# Side-chain swaps in a minibinder against a stress responsive A/B barrel domain

The target is a stress responsive A/B barrel domain from Aeromonadales.

Target sequence: MIKHVVMWKFKEGTEAQMNQFLDGLRGLVGQIEVLKSLEVGANINPKEKFSASLICEFDSMEDLNSYATDPRHVAVASICKDITLERVAVDFEE

Starting binder: QSLLERFGSEDAIFRLFYALHVKDEEAVAGLSASERRRITAYAIRNPRRYRRFVRDNGLEVPYDA

Structure prediction before any mutation:
């Protein structure tokens, strides 16, 4: 089982566009067969610097690559491109 | 006019979708907003063929999410 973990920092004042992006990600579950689970949420702690985080699961790195190239994911990911200041990610096996 | 008639092949449509994804502005400069939406919808309706196209052409895909 592969865990794909992402955190983003978004431009100030872009909460509506961020929420559109996060809702789009939630909508991918059940559409992209290789995406086994997805949890995503906006930061609620004003002391922390990052805006949102995602954790999702795949059976293999091949399946993660299939998700990354799936045009449904690509279209959702495009929502955040112009508001993203930083993106960090870790992929680990569990 | 269908996208296939307009652009000539499925591969041509997929190259334009890839160009939109990686923000190759020169490659997509001539596309209207309507054409961009139709190209995107075409790729979304054909995800496995697009994935194969990306793999077969050795294209690098940024991890965005």
């Amino acid at each position: 089982m592969i865990k794909h973990v992402v955190m983003w920092k978004f431009k100030e004042g872009t909460e509506a566009q961020m929420n559109q992006f996060l809702d789009g990600l939630r909508g991918l579950v059940g559409q992209i067969e290789v995406l086994k689970s997805l949890e995503v949420g906006a930061n609620i702690n004003p002391k922390e610097k990052f805006s949102a985080s995602l954790i999702c699961e795949f059976d293999s790195m091949e399946d993660l690559n299939s998700y990354a190239t799936d045009p449904r994911h690509v279209a959702v990911a495009s929502i955040c491109k112009d508001i993203t200041l930083e993106r960090v990610a870790v992929d680990f096996e569990e | 006019q269908s996208l296939l008639e307009r652009f000539g092949s499925e591969d041509a449509i997929f190259r334009l979708f890839y160009a939109l994804h990686v923000k190759d502005e020169e490659a997509v400069a001539g596309l209207s907003a309507s054409e961009r939406r139709r190209i995107t919808a075409y790729a979304i309706r054909n995800p496995r063929r697009y994935r194969r196209f990306v793999r077969d052409n050795g294209l690098e895909v940024p991890y965005d999410a």

All structures are predicted, and each outcome comes from comparing computed interfaces, not from measurement.

## Trial 1: Tyr50 to Phe

Phenylalanine in place of Tyr50, in the binder's fourth helix, ranks better and gives the new parent sequence. Either ring rests on target Pro71, so this nonpolar contact probably has no use for a hydroxyl. Elsewhere, binder His21 picks up target Ala75 and Ser78 but loses a backbone hydrogen bond to Lys81.

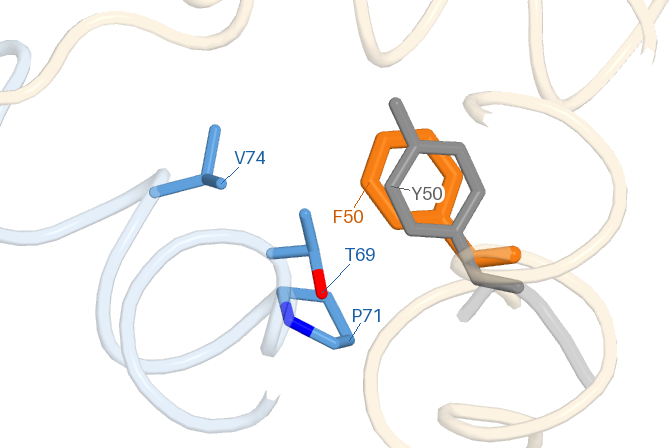
Tyr50 (gray) to phenylalanine (orange), with target Thr69, Pro71 and Val74 in blue. The close-ups each come from a single predicted structure, whose polar contacts are dashed; some don't hold up in repeat predictions, and the text doesn't count them.

## Trial 2: Val22 to Gln, Ile44 to Ala, Tyr63 to Arg

With glutamine in place of Val22, alanine in place of Ile44 and arginine in place of Tyr63, the design ranks better. Position 22 stays peripheral, while Ala44 in helix 3 keeps target Arg72 and releases Pro71. In the binder's tail, Arg63 adds a hydrogen bond to target Asn65. That may help, though no swap is isolated. All three carry forward.

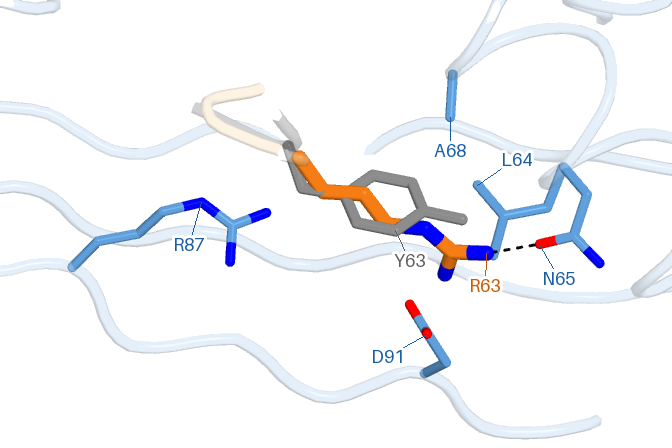
Tyr63 to arginine, with target Asn65, Ala68 and Arg87.

## Trial 3: Ala43 to Leu, Ala44 to Val, Arg51 to Leu

Leucine in place of both Ala43 and Arg51, with valine in place of Ala44, ranks far worse. No reliable binding pose emerges. The alanines sit against target Pro71 and Arg72, perhaps too closely for both to grow, and leucine offers nothing polar to target Ser66 and Thr69, the neighbors of binder Arg51.

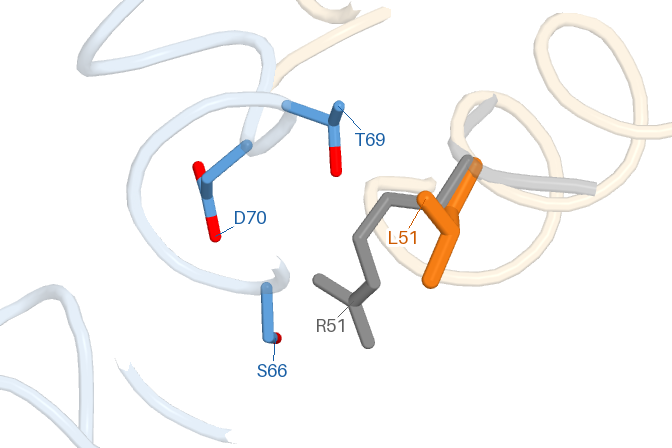
Arg51 to leucine, overlaid on the parent's pose near target Ser66 and Thr69.

## Trial 4: Ala65 to Trp

Tryptophan in place of Ala65 ranks far worse, and the binder's placement becomes uncertain. The parent's terminal alanine tucks against target Phe21 and Leu25 while its backbone hydrogen-bonds to His4 and Tyr67. An indole is probably too big for that pocket.

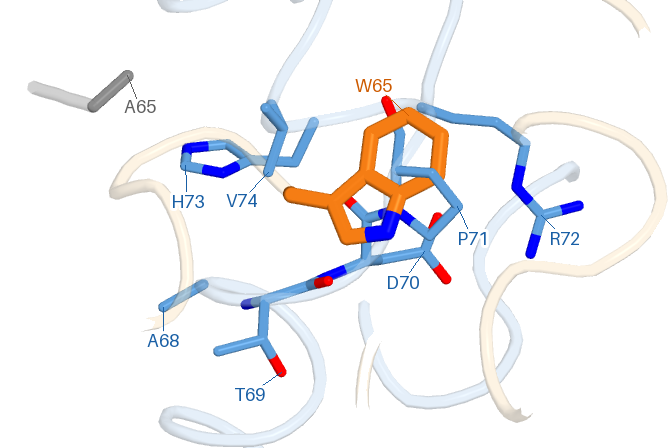
Ala65 to tryptophan, overlaid on the parent's pose, with target Ala68 through Val74.

## Trial 5: Pro62 to Leu, Asp64 to Glu, Ala65 to Thr

A tail with leucine in place of Pro62, glutamate in place of Asp64 and threonine in place of Ala65 ranks far worse. Leu62 and Glu64 reach target Ala77, but the tail loses backbone bonds to target Trp8, Tyr67 and Arg87, plus its contact with Phe21 and Leu25. Together the swaps seem to unseat it.

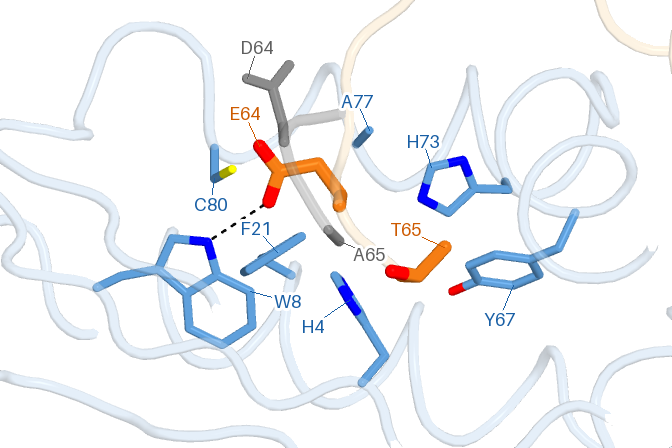
Ala65 to threonine and Asp64 to glutamate, with target His4, Trp8 and Ala77.

## Trial 6: Arg51 to Gln, Asp64 to Glu

Glutamine in place of Arg51 with glutamate in place of Asp64 ranks better, and both join the parent sequence. Where arginine only leans on target Ser66 and Thr69, the amide hydrogen-bonds to both. Glu64 keeps the backbone bonds to target Trp8 and Arg87 and the salt bridge to Lys81, and adds contact with Ala77. Either swap could supply the gain, and glutamate alone is unlikely to explain trial 5.

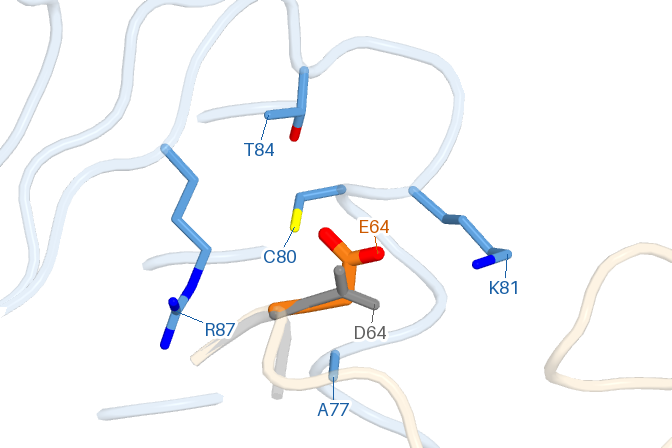
Asp64 to glutamate, with target Ala77, Lys81 and Arg87.

## Trial 7: Phe17 to His, Pro47 to Glu, Gln51 to Met

The design ranks far worse with histidine in place of Phe17, glutamate in place of Pro47 and methionine in place of Gln51. There is no dependable pose to inspect. Plausibly, two nonpolar partners of target Pro71 become too polar, and methionine cannot reproduce the glutamine's hydrogen bonds.

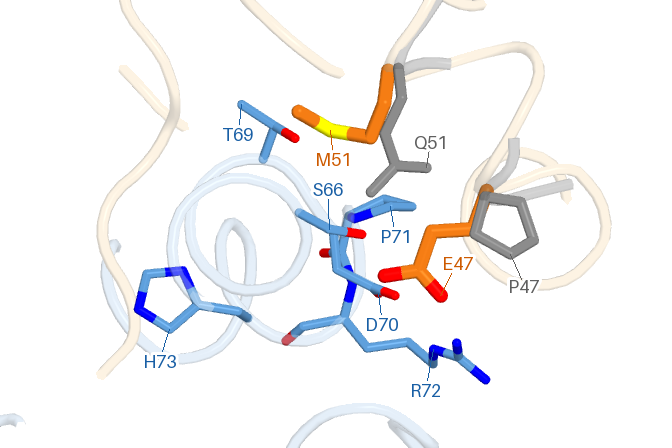
Gln51 to methionine and Pro47 to glutamate, overlaid on the parent's pose near target Ser66, Thr69 and Pro71.

## Trial 8: Phe17 to Leu, Gln22 to Asn, Pro47 to Ala

Combining leucine in place of Phe17, asparagine in place of Gln22 and alanine in place of Pro47 ranks far worse, again without a trustworthy pose. Since Gln22 only grazes the target, reduced packing around target Pro71 is the likelier cause.

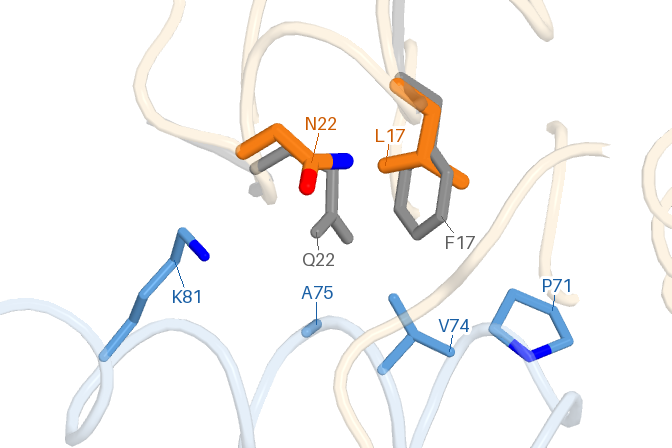
Phe17 to leucine and Gln22 to asparagine, with target Pro71, Val74 and Lys81.

## Trial 9: His21 to Asp

Aspartate in place of His21, in helix 2, ranks worse. It forms a salt bridge with target Lys81 but gives up the histidine's contacts with Ala75 and Ser78. The charge pair apparently does not repay the loss of a ring lying against the target helix.

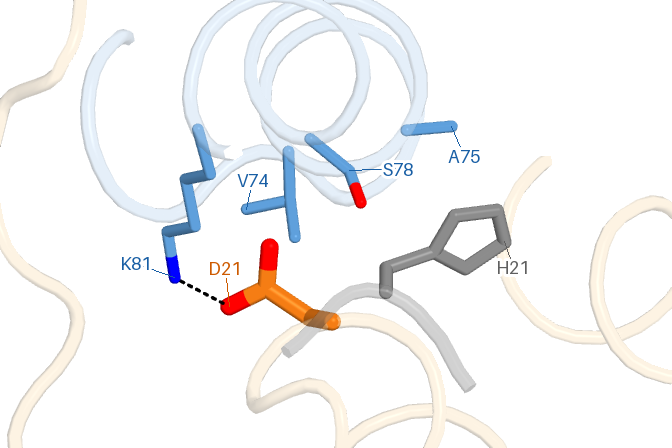
His21 to aspartate, with target Ala75, Ser78 and Lys81.

## Trial 10: Thr40 to Val, Pro47 to Lys, Arg63 to Leu

This trial puts valine in place of Thr40, lysine in place of Pro47 and leucine in place of Arg63, and it ranks worse. Val40 makes no lasting contact, Lys47 pairs with target Asp70, and Leu63 adds packing against target His4, Tyr67 and Ala68. Losses in helix 2 may outweigh this: Phe17 leaves target Ala75, and His21 drops its backbone bond to target Ser78.

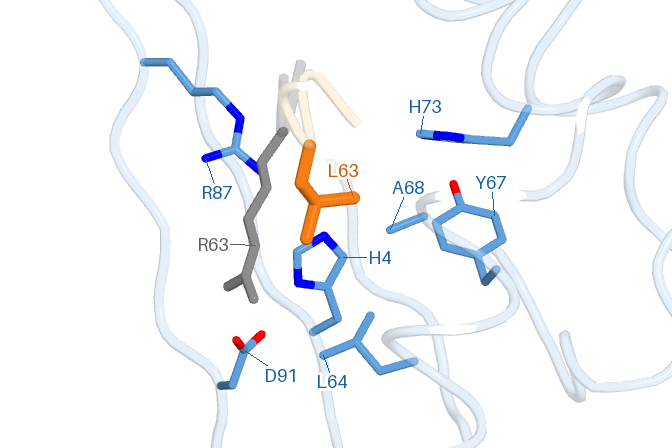
Arg63 to leucine, with target His4, Tyr67 and Ala68.

## Trial 11: Phe17 to Leu

On its own, leucine in place of Phe17 ranks far worse. The phenyl ring in helix 2 spans target Pro71, Val74 and Ala75, whereas leucine holds none of them steadily. Being hydrophobic seems insufficient without the ring's reach and flat face.

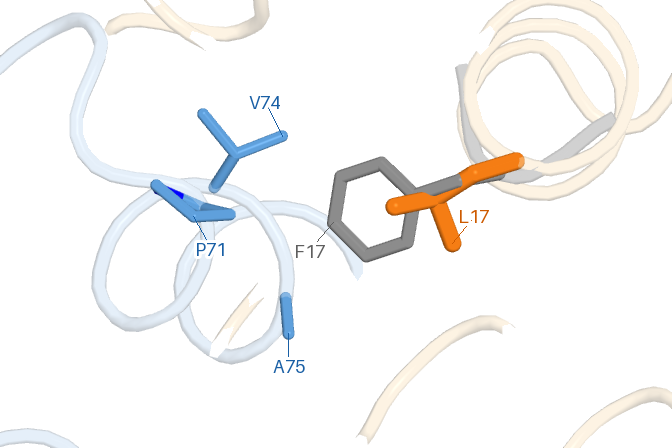
Phe17 to leucine, with target Pro71, Val74 and Ala75.

## Trial 12: Gln51 to Asp, Val61 to Gln, Ala65 to Tyr

Aspartate in place of Gln51, glutamine in place of Val61 and tyrosine in place of Ala65 together rank far worse. The binder cannot be placed reliably. A bulky last residue could suffice, as trial 4 suggests, but two partners of target Thr69 also change.

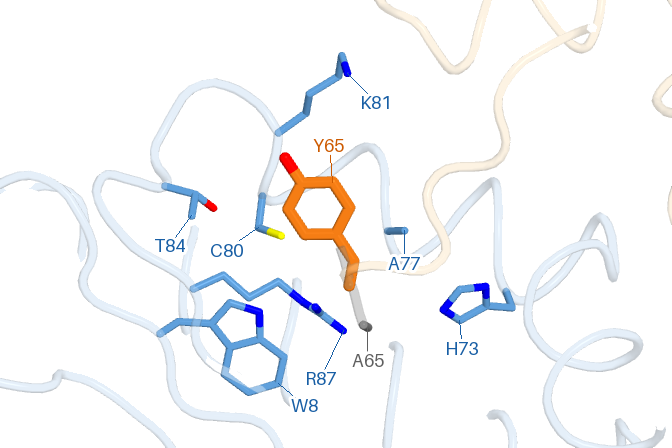
Ala65 to tyrosine, with target Trp8, His73 and Arg87.

## Trial 13: Gln22 to Glu, Lys23 to Tyr, Ala65 to Gly

With glutamate in place of Gln22, tyrosine in place of Lys23 and glycine in place of Ala65, the binder ranks far worse. Glu22 gains a salt bridge to target Lys81, and Tyr23 a hydrogen bond to target Ser78. Glycine retains the terminal backbone bonds but has no methyl for target Phe21 and Leu25, a plausible cause of the drop.

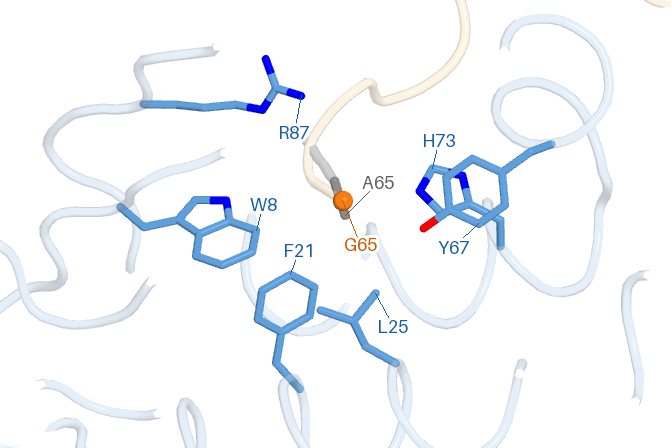
Ala65 to glycine, with target Phe21, Leu25 and Tyr67.

## Trial 14: Phe17 to Leu, Gln22 to Glu

Pairing leucine in place of Phe17 with glutamate in place of Gln22 ranks far worse. Leucine again loses the ring's contacts, and the salt bridge from Glu22 to target Lys81 does not rescue it.

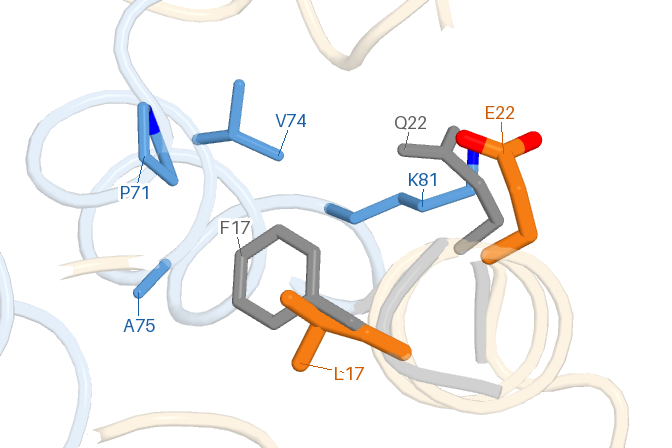
Phe17 to leucine and Gln22 to glutamate, with target Pro71, Val74 and Lys81.

## Trial 15: Gln22 to Leu, Lys23 to Arg, Ala44 to Asn

The variant with leucine in place of Gln22, arginine in place of Lys23 and asparagine in place of Ala44 ranks worse. Leu22 stays marginal, while Arg23 and Asn44 hydrogen-bond to the target backbone at Ser78 and Arg72, respectively. Binder His21 loses its own bond to Ser78, but the contacts offer no clear explanation.

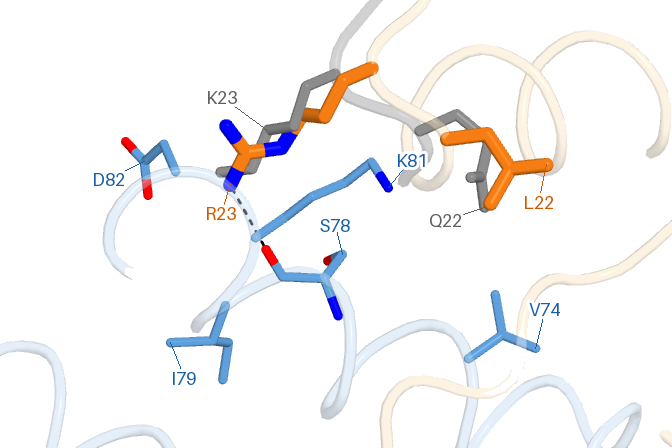
Lys23 to arginine and Gln22 to leucine, with target Ser78 and Lys81.

## Trial 16: Lys23 to Leu, Thr40 to Arg, Arg63 to Leu

Leucine in place of both Lys23 and Arg63, plus arginine in place of Thr40, ranks worse. Leu23 still touches target Lys81, and Arg40 finds no stable partner. As in trial 10, Leu63 packs more widely while His21 loses its bond to target Ser78, possibly a poor trade.

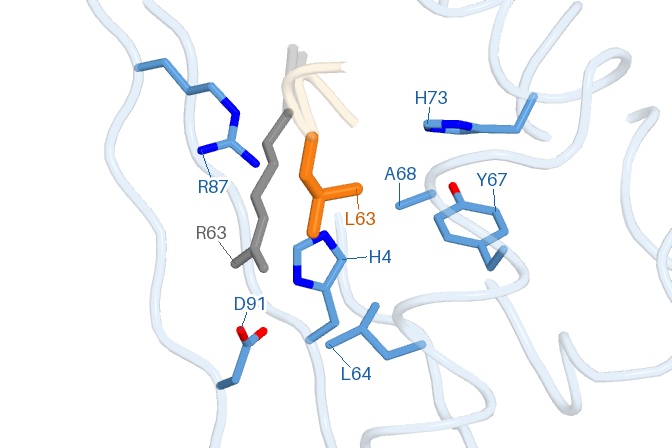
Arg63 to leucine, with target His4, Tyr67 and Arg87.

## Trial 17: Lys23 to Thr, Arg63 to Gln

Threonine in place of Lys23 and glutamine in place of Arg63 together rank worse. Gln63 keeps the backbone bond to target Arg87, but the shorter loop residue Thr23 hardly reaches target Lys81. Lost backbone bonds to target Ser78 and Tyr67 may also contribute.

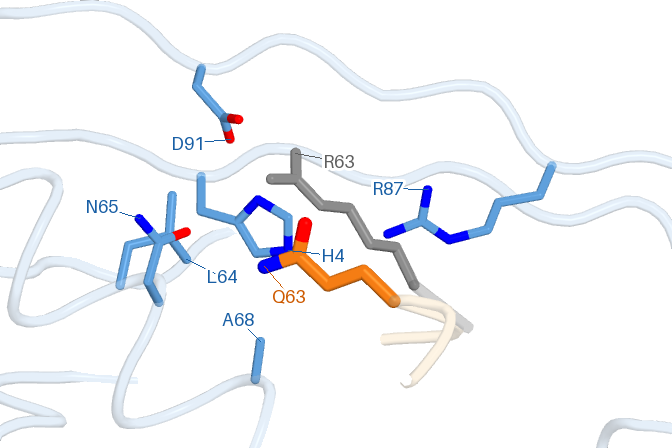
Arg63 to glutamine, with target Asn65, Ala68 and Arg87.

## What this target wants from a binder

The best design comes from trial 6 and ranks far better than the start, with a confidently predicted interface. It carries Gln22, Ala44, Phe50, Gln51, Arg63 and Glu64.

Final binder: QSLLERFGSEDAIFRLFYALHQKDEEAVAGLSASERRRITAYAARNPRRFQRFVRDNGLEVPREA

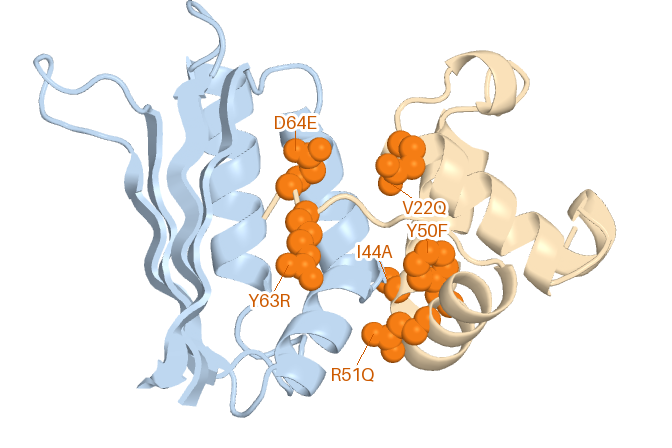
The final complex, with the target pale blue, the binder pale orange and changed side chains as orange spheres.

The predictions favor two anchors. One is a nonpolar cluster around target Pro71, built on binder Phe17 and joined by Ala43, Pro47 and Phe50. Beside it, they favor histidine over aspartate at 21, and the best design offers target Ser66 and Thr69 a neutral amide at 51.

The other anchor is the tail, whose backbone bonds to target His4, Trp8, Tyr67 and Arg87. The favored version has arginine at 63, an acid at 64 facing target Lys81, and alanine at 65 against target Phe21 and Leu25.

The predictions argue most clearly against leucine at 17 and bulk at 65, and every variant lacking Ala65 ranks far worse. Extra salt bridges or hydrogen bonds around the edge do not improve predicted binding when existing contacts slip.